# A nanobody against a Streptomyces MORN repeat variant

The target is a MORN repeat variant from Streptomyces: MTSPKRIDIDDPEVDMDGGGNLSYKGEPFTGEVAEYAGDSLISLDEYADGVLHGKSQEWHLNGTLSSAGRAKHGHPVGTWKQWHPNGSIASERVFAAAGRTMLSDRAWDENGNLTREWQRNTD

The starting nanobody, numbered sequentially rather than by an antibody scheme: QLQLVESGGGLVQAGGSMRLSCAASGSFTYSPMGWHRQAPGKQRELVAAIARDSALYDDSVKGRFTISRDNTKNTVYLQMNSLKVEDTAVYYCARGKFMYSPDLAYWGQGTQVTVSS

Modelled complex:
């Protein structure tokens, strides 16, 4: 049987354990997983073998992007950005290519004022 | 816009019970959600998490705490029984795709739980 390329997380055949591992019809899922609020897409994530792997995106209800980045084997990697509903940048975090280690973190309020800034001292 | 609002904290004597609630705006009923806590001088730590009906717990609370989810109310609960002084902390509701990497989670404002001997 051919698995669908994209599934809705609300599909009754989707199961997700407490660690976020996702199966579809009892098998680890590979493909895109979408979540909707009404008709509005609010999350779209790539999975491989039941774990987050690839692009990860979220949107505010007003349709603007709220979060974007990439995952590798269930961990965030690279640059992750989050935005306020007005479209201004809310945070930028950088994770090591191997995952698990955050290298830097910056955050801004809705007016663009820096509210948090941190960088790992021992790169 | 996602908003998480905690309630139910307060002062309780050791051995007592308390129930925390976290109301989520939007449709996070099937997304992983959890409770973390931060005691004074310590890092924020995962307490319990739930995805759909599957839950996991930190070993320190297993058997005493129960996480549950009411999808019709977009609300997650943490029932805390047999409370110990060591459970004193600010408890935060979180929703995030990386249950063990809280740096990307959406957080509530927190609710104080104080367990007195």

Every structure and effect described here comes from a computed prediction of the interface, not from measurement.

## The acidic strands and the CDR2 edge

The first variant changes binder tyrosine 30 to histidine and lysine 97 to glutamine, and is predicted to weaken binding. In CDR1, Tyr30 rests against target Ile9 and Asp10, whereas histidine hydrogen-bonds to Asp10. In CDR3, Lys97 forms salt bridges with target Asp45 and Glu58. Glutamine still makes hydrogen bonds but offers these acids no positive charge. The pose shifts, and binder Phe98 loses part of its packing. The missing charge is a plausible cause, although either mutation could contribute. The starting design remains the reference, the best design so far.

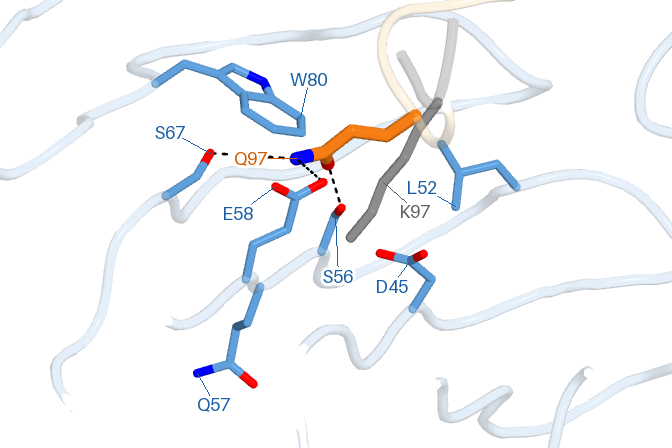
Lysine 97 to glutamine near target Asp45, Ser56 and Glu58, with the old side chain gray, the new one orange and target residues blue. The close-ups each come from a single predicted structure, whose polar contacts are dashed; the description keeps to bonds found in a majority of the models.

Arginine 52 to valine, together with proline 102 to threonine, is predicted to strengthen binding. In CDR2, Arg52 lies against target Asp15 and Met16 and hydrogen-bonds to the Val14 backbone; valine only grazes Met16, Asp17 and Gly18. Binder position 102 has no lasting contact before or after. The nanobody resettles, bringing its Gln3 to the backbone of target Trp59 and its Ser25 against target Leu61. The benefit may come from this repositioning, and cannot be assigned to either mutation. Both enter the reference.

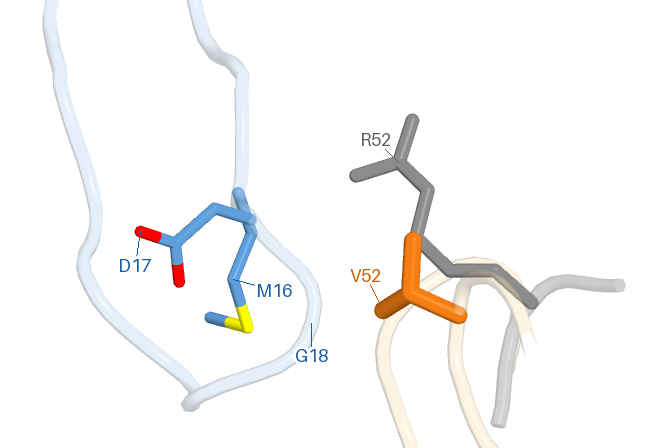
Arginine 52 to valine beside target Met16, Asp17 and Gly18, with the old binder laid onto the new pose.

## CDR3 and the surface around target Trp80

Changing aspartate 103 to alanine is computed to be unfavorable. Binder Asp103 sits against target Phe95 and Met102, and its backbone hydrogen-bonds to target Arg93. Alanine keeps only the Phe95 contact. Since alanine has the same backbone atoms, the lost bond suggests that the aspartate side chain helps position the loop.

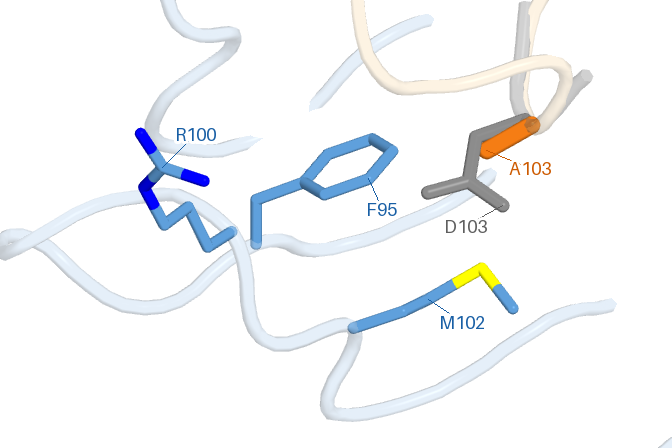
Aspartate 103 to alanine, with target Phe95, Arg100 and Met102.

Phenylalanine 98 to methionine with leucine 104 to phenylalanine is predicted to weaken binding greatly. In the reference, Phe98 nestles among target Leu52, Ala71, Gly74, His75, Pro76 and Trp80, while binder Leu104 covers target Pro76, Trp80 and Phe95. The variant cannot be placed reliably, so its contacts are unknown. Both replacements are hydrophobic, which suggests that this surface also selects for shape.

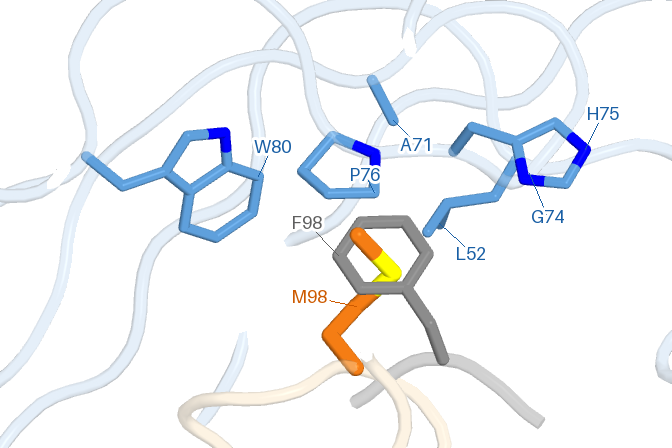
Phenylalanine 98 to methionine among target Leu52, His75, Pro76 and Trp80.

## CDR1 and the charged center

For glycine 26 to leucine with lysine 97 to serine, the computed effect is strongly unfavorable. Binder Gly26 lightly brushes target Glu35, Tyr36, Ala37 and Ile42, and binder Lys97 supplements its salt bridges with a hydrogen bond to target Ser43. No dependable complex emerges. Serine is short and neutral, and leucine may crowd CDR1, but their effects cannot be separated.

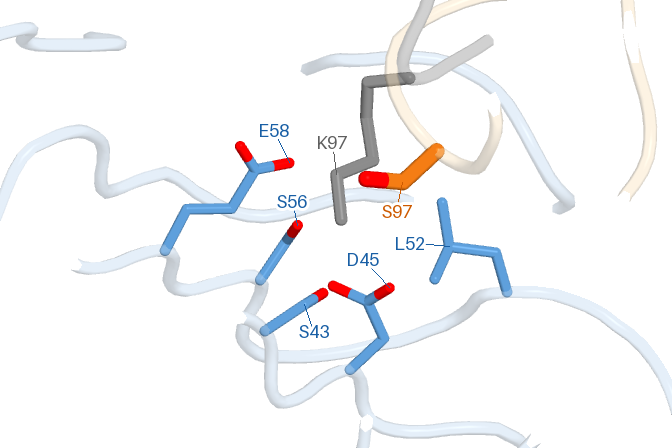
Lysine 97 to serine, facing target Ser43, Asp45 and Glu58.

Serine 31 to tyrosine, on its own, is predicted to weaken binding sharply. Binder Ser31 has no persistent target contact in the reference, and the variant's placement is uncertain, so contacts do not explain the result. One possibility is that a large ring is hard to accommodate here.

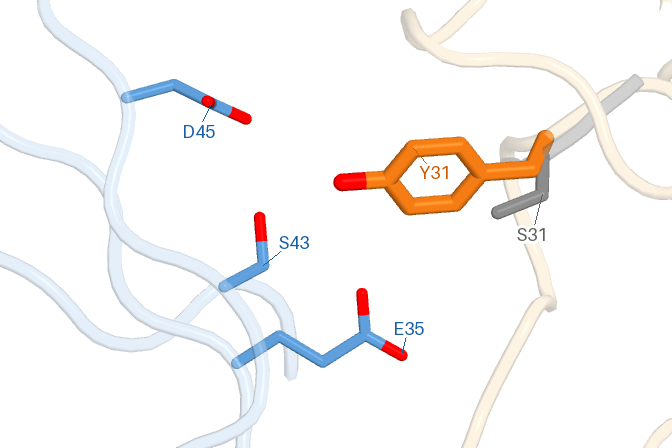
Serine 31 to tyrosine near target Glu35, Ser43 and Asp45, with the variant laid onto the reference pose.

Pairing glycine 26 to aspartate with arginine 95 to histidine is computed to be highly unfavorable. Binder Arg95 forms a salt bridge with target Glu35, which binder Gly26 also approaches. Histidine is shorter and mostly neutral, while aspartate would bring negative charge toward that acid. An electrostatic mismatch is a reasonable inference, though there is no trustworthy pose to check it against.

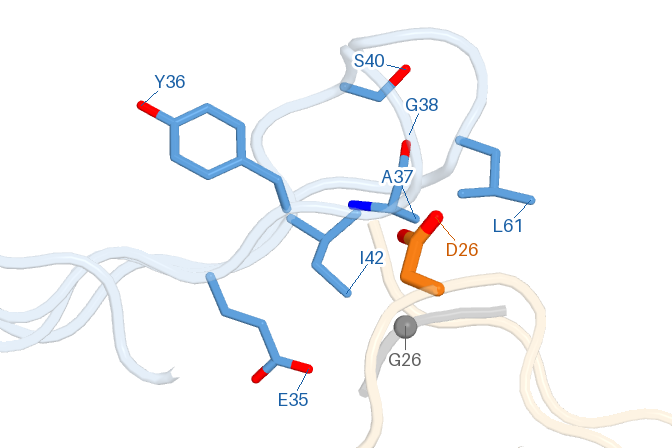
Glycine 26 to aspartate near target Glu35, Ala37 and Ile42, with the variant laid onto the reference pose.

Aspartate 53 to leucine plus lysine 97 to glutamine brings a large predicted weakening of binding. Binder Asp53 only skims target Gly18, whereas Lys97 pairs with target Asp45 and Glu58. The new contacts cannot be established. Glutamine again removes the charge at 97, making it the likelier culprit, though the leucine may share the blame.

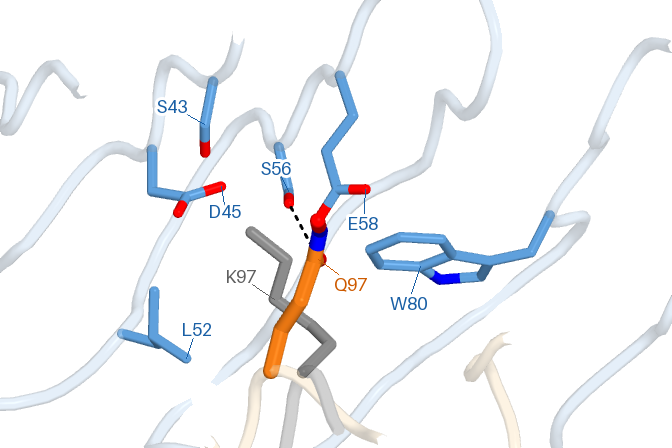
Lysine 97 to glutamine, with target Ser43, Asp45, Glu58 and Trp80.

Serine 31 to tyrosine, now with glycine 96 to tryptophan, is computed to be unfavorable. Unlike serine, Tyr31 leans on target Ile9; binder position 96 makes no regular contact as either residue. Binder Gln3 and Ser25 lose their hold on target Trp59 and Leu61. The penalty is smaller than with tyrosine alone, so tryptophan may compensate indirectly, but neither mutation is kept.

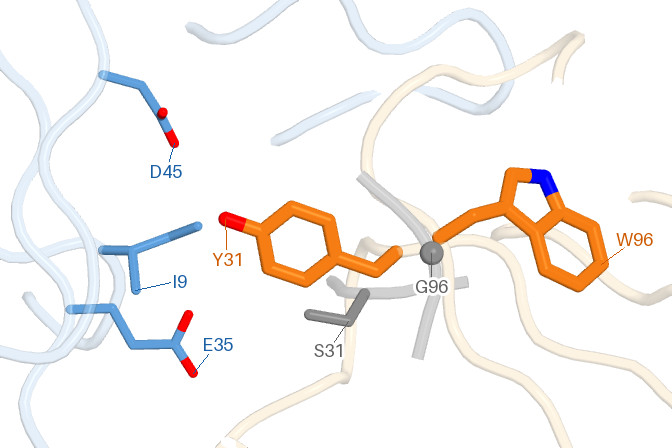
Serine 31 to tyrosine and glycine 96 to tryptophan, with target Ile9, Glu35 and Asp45.

With lysine 97 to asparagine and leucine 104 to histidine, predicted binding becomes much weaker. No reliable arrangement is found, so the reasoning rests on the old contacts. Asparagine cannot reproduce the salt bridges to target Asp45 and Glu58, and histidine would put a polar ring against target Pro76, Trp80 and Phe95. Either could be costly.

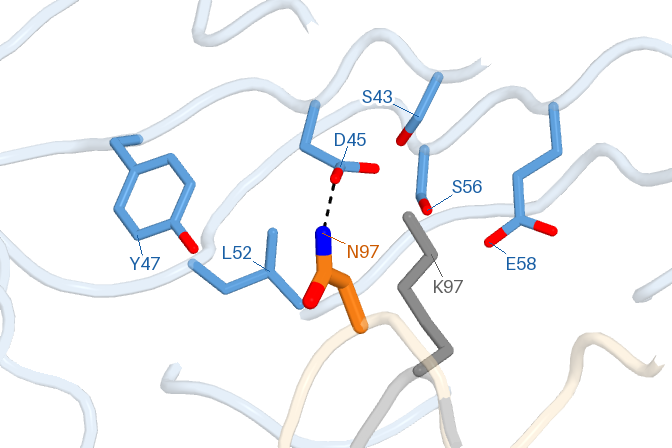
Lysine 97 to asparagine near target Ser43, Asp45, Tyr47 and Glu58.

## CDR2 and the region around target Met16

Valine 52 to tryptophan is predicted to weaken binding. The large ring packs against target Met16, which valine only grazes, but binder Ser25 leaves target Leu61, and binder Met99 leaves target Gly20. The bond from binder Gln3 to target Trp59 also disappears. Better local packing seems to come at the expense of the wider fit.

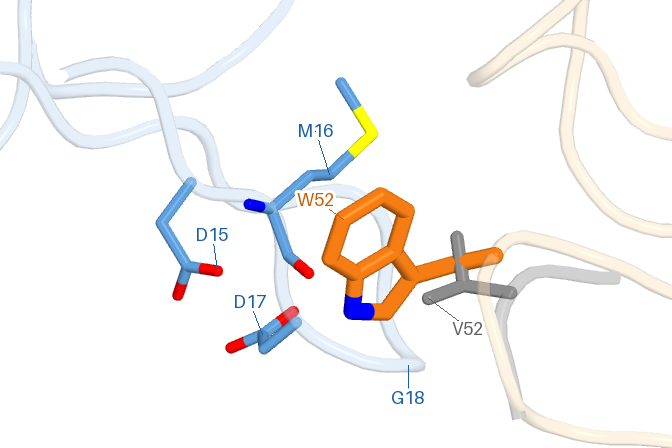
Valine 52 to tryptophan beside target Asp15, Met16, Asp17 and Gly18.

Alanine 51 to leucine with serine 54 to alanine is computed to be favorable. Neither old residue holds a contact in the reference. Now Leu51 meets target Met16 and Gly18, Ala54 rests on Gly18, and a shift in pose brings binder Val52 against target Met16 and Asp17. Modest nonpolar side chains appear to let CDR2 lie closely over the methionine and the neighboring backbone. This variant becomes the reference.

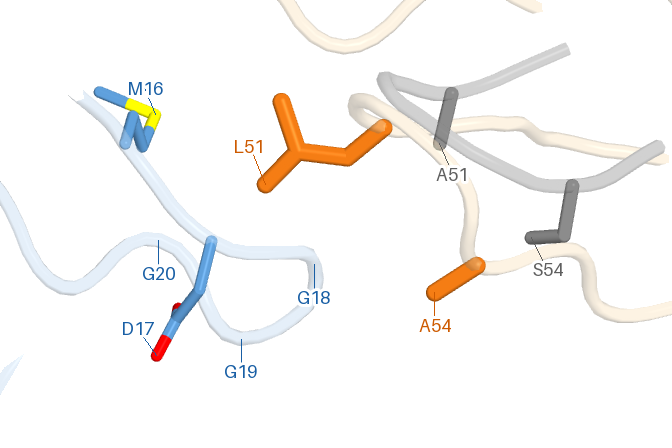
Alanine 51 to leucine and serine 54 to alanine along target Met16 through Gly20.

Mutating leucine 51 to serine leaves predicted binding about the same. Serine gives up the contacts with target Met16 and Gly18, and binder Val52 and Ala54 lose their packing too. Meanwhile the pose shifts, restoring the contacts of binder Gln3 and Ser25 with target Trp59 and Leu61. The two arrangements seem to be comparable alternatives, so leucine is not essential, although the reference keeps it.

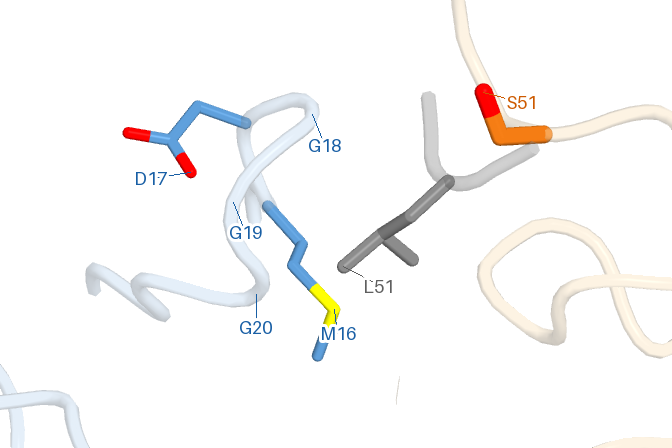
Leucine 51 to serine, with target Met16 through Gly20.

Valine 52 to arginine combined with leucine 104 to tyrosine is predicted to weaken binding. Arginine preserves valine's packing and adds a salt bridge to target Asp15 and a hydrogen bond to the Met16 backbone. Tyrosine, however, loses leucine's packing against target Pro76, Trp80 and Phe95 and its backbone bond to Gln82, merely brushing Gln82 and Arg93. Binder Asp103 also loses its bond to target Arg93. The contacts point toward position 104, though the mutations are not tested separately.

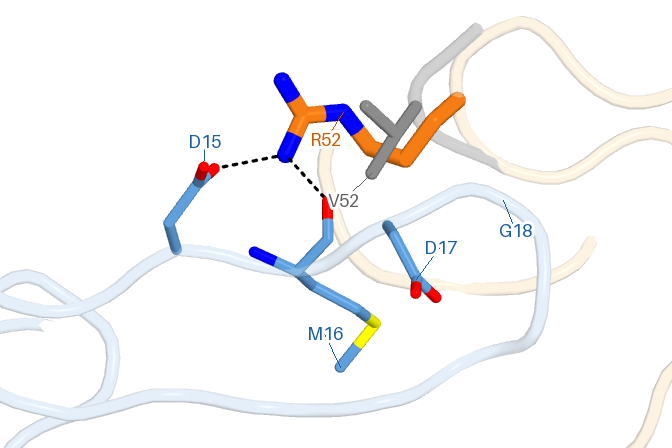
Valine 52 to arginine beside target Asp15, Met16 and Asp17.

## The margins of CDR3 and CDR1

Serine 101 to alanine is computed to be roughly neutral. Binder Ser101 lies against target Pro76, and alanine keeps a fainter touch there. The hydroxyl apparently contributes little, and serine stays in the reference.

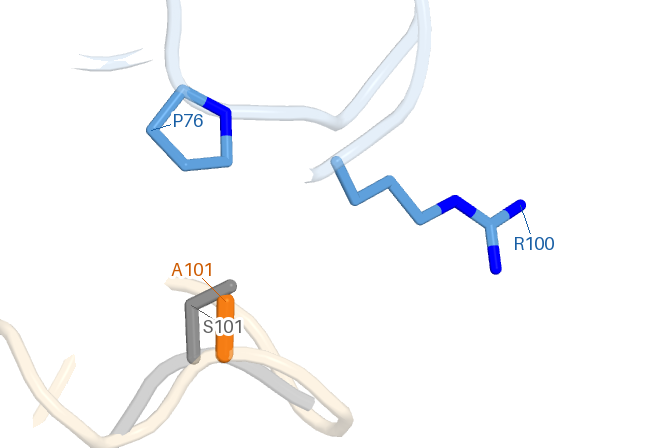
Serine 101 to alanine near target Pro76 and Arg100.

Threonine 29 to lysine is predicted to strengthen binding. Neither residue engages the target consistently, so direct contacts do not explain the gain. Elsewhere, binder Gln1 gains a backbone hydrogen bond with target Trp59 and packing against Ser66, while binder Leu2 reaches target Ile42. Longer-range attraction to the acidic target or an adjustment of CDR1 might be responsible. The mutation is carried forward.

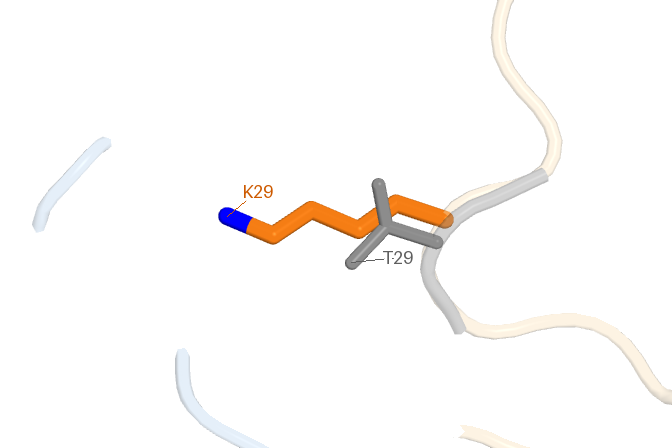
Threonine 29 to lysine, with no target residue close enough to be drawn.

## The whole interface

This last variant is the best overall, and is predicted to bind far more strongly than the starting nanobody. It carries threonine 29 to lysine, alanine 51 to leucine, arginine 52 to valine, serine 54 to alanine and proline 102 to threonine.

Its sequence is: QLQLVESGGGLVQAGGSMRLSCAASGSFKYSPMGWHRQAPGKQRELVAAILVDAALYDDSVKGRFTISRDNTKNTVYLQMNSLKVEDTAVYYCARGKFMYSTDLAYWGQGTQVTVSS

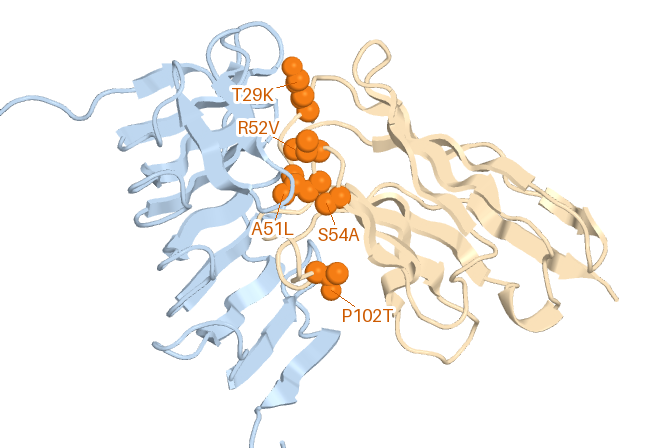
The final complex, with the target pale blue, the binder pale orange and side chains that differ from the start as orange spheres.

The predictions favor a CDR3 that matches both charge and shape. Positive side chains at binder Arg95 and Lys97 meet target Glu35, Asp45 and Glu58. An aromatic Phe98 and an aliphatic Leu104 cover the surface around target Pro76 and Trp80, while binder Asp103 appears to support the loop beside target Arg93. Every variant altering one of these binder residues fares worse, although only Asp103 is tested alone.

Around that core, the favored design lays Tyr30 against target Ile9 and Val14 through Met16, presents small or medium nonpolar CDR2 side chains to target Met16 through Gly18, and has lysine at binder position 29. Binder position 51 also tolerates serine, and 101 tolerates alanine. The predictions argue against removing the central positive charges, placing rings at 104, or introducing bulky aromatics at 31 or 52, even where these make new contacts.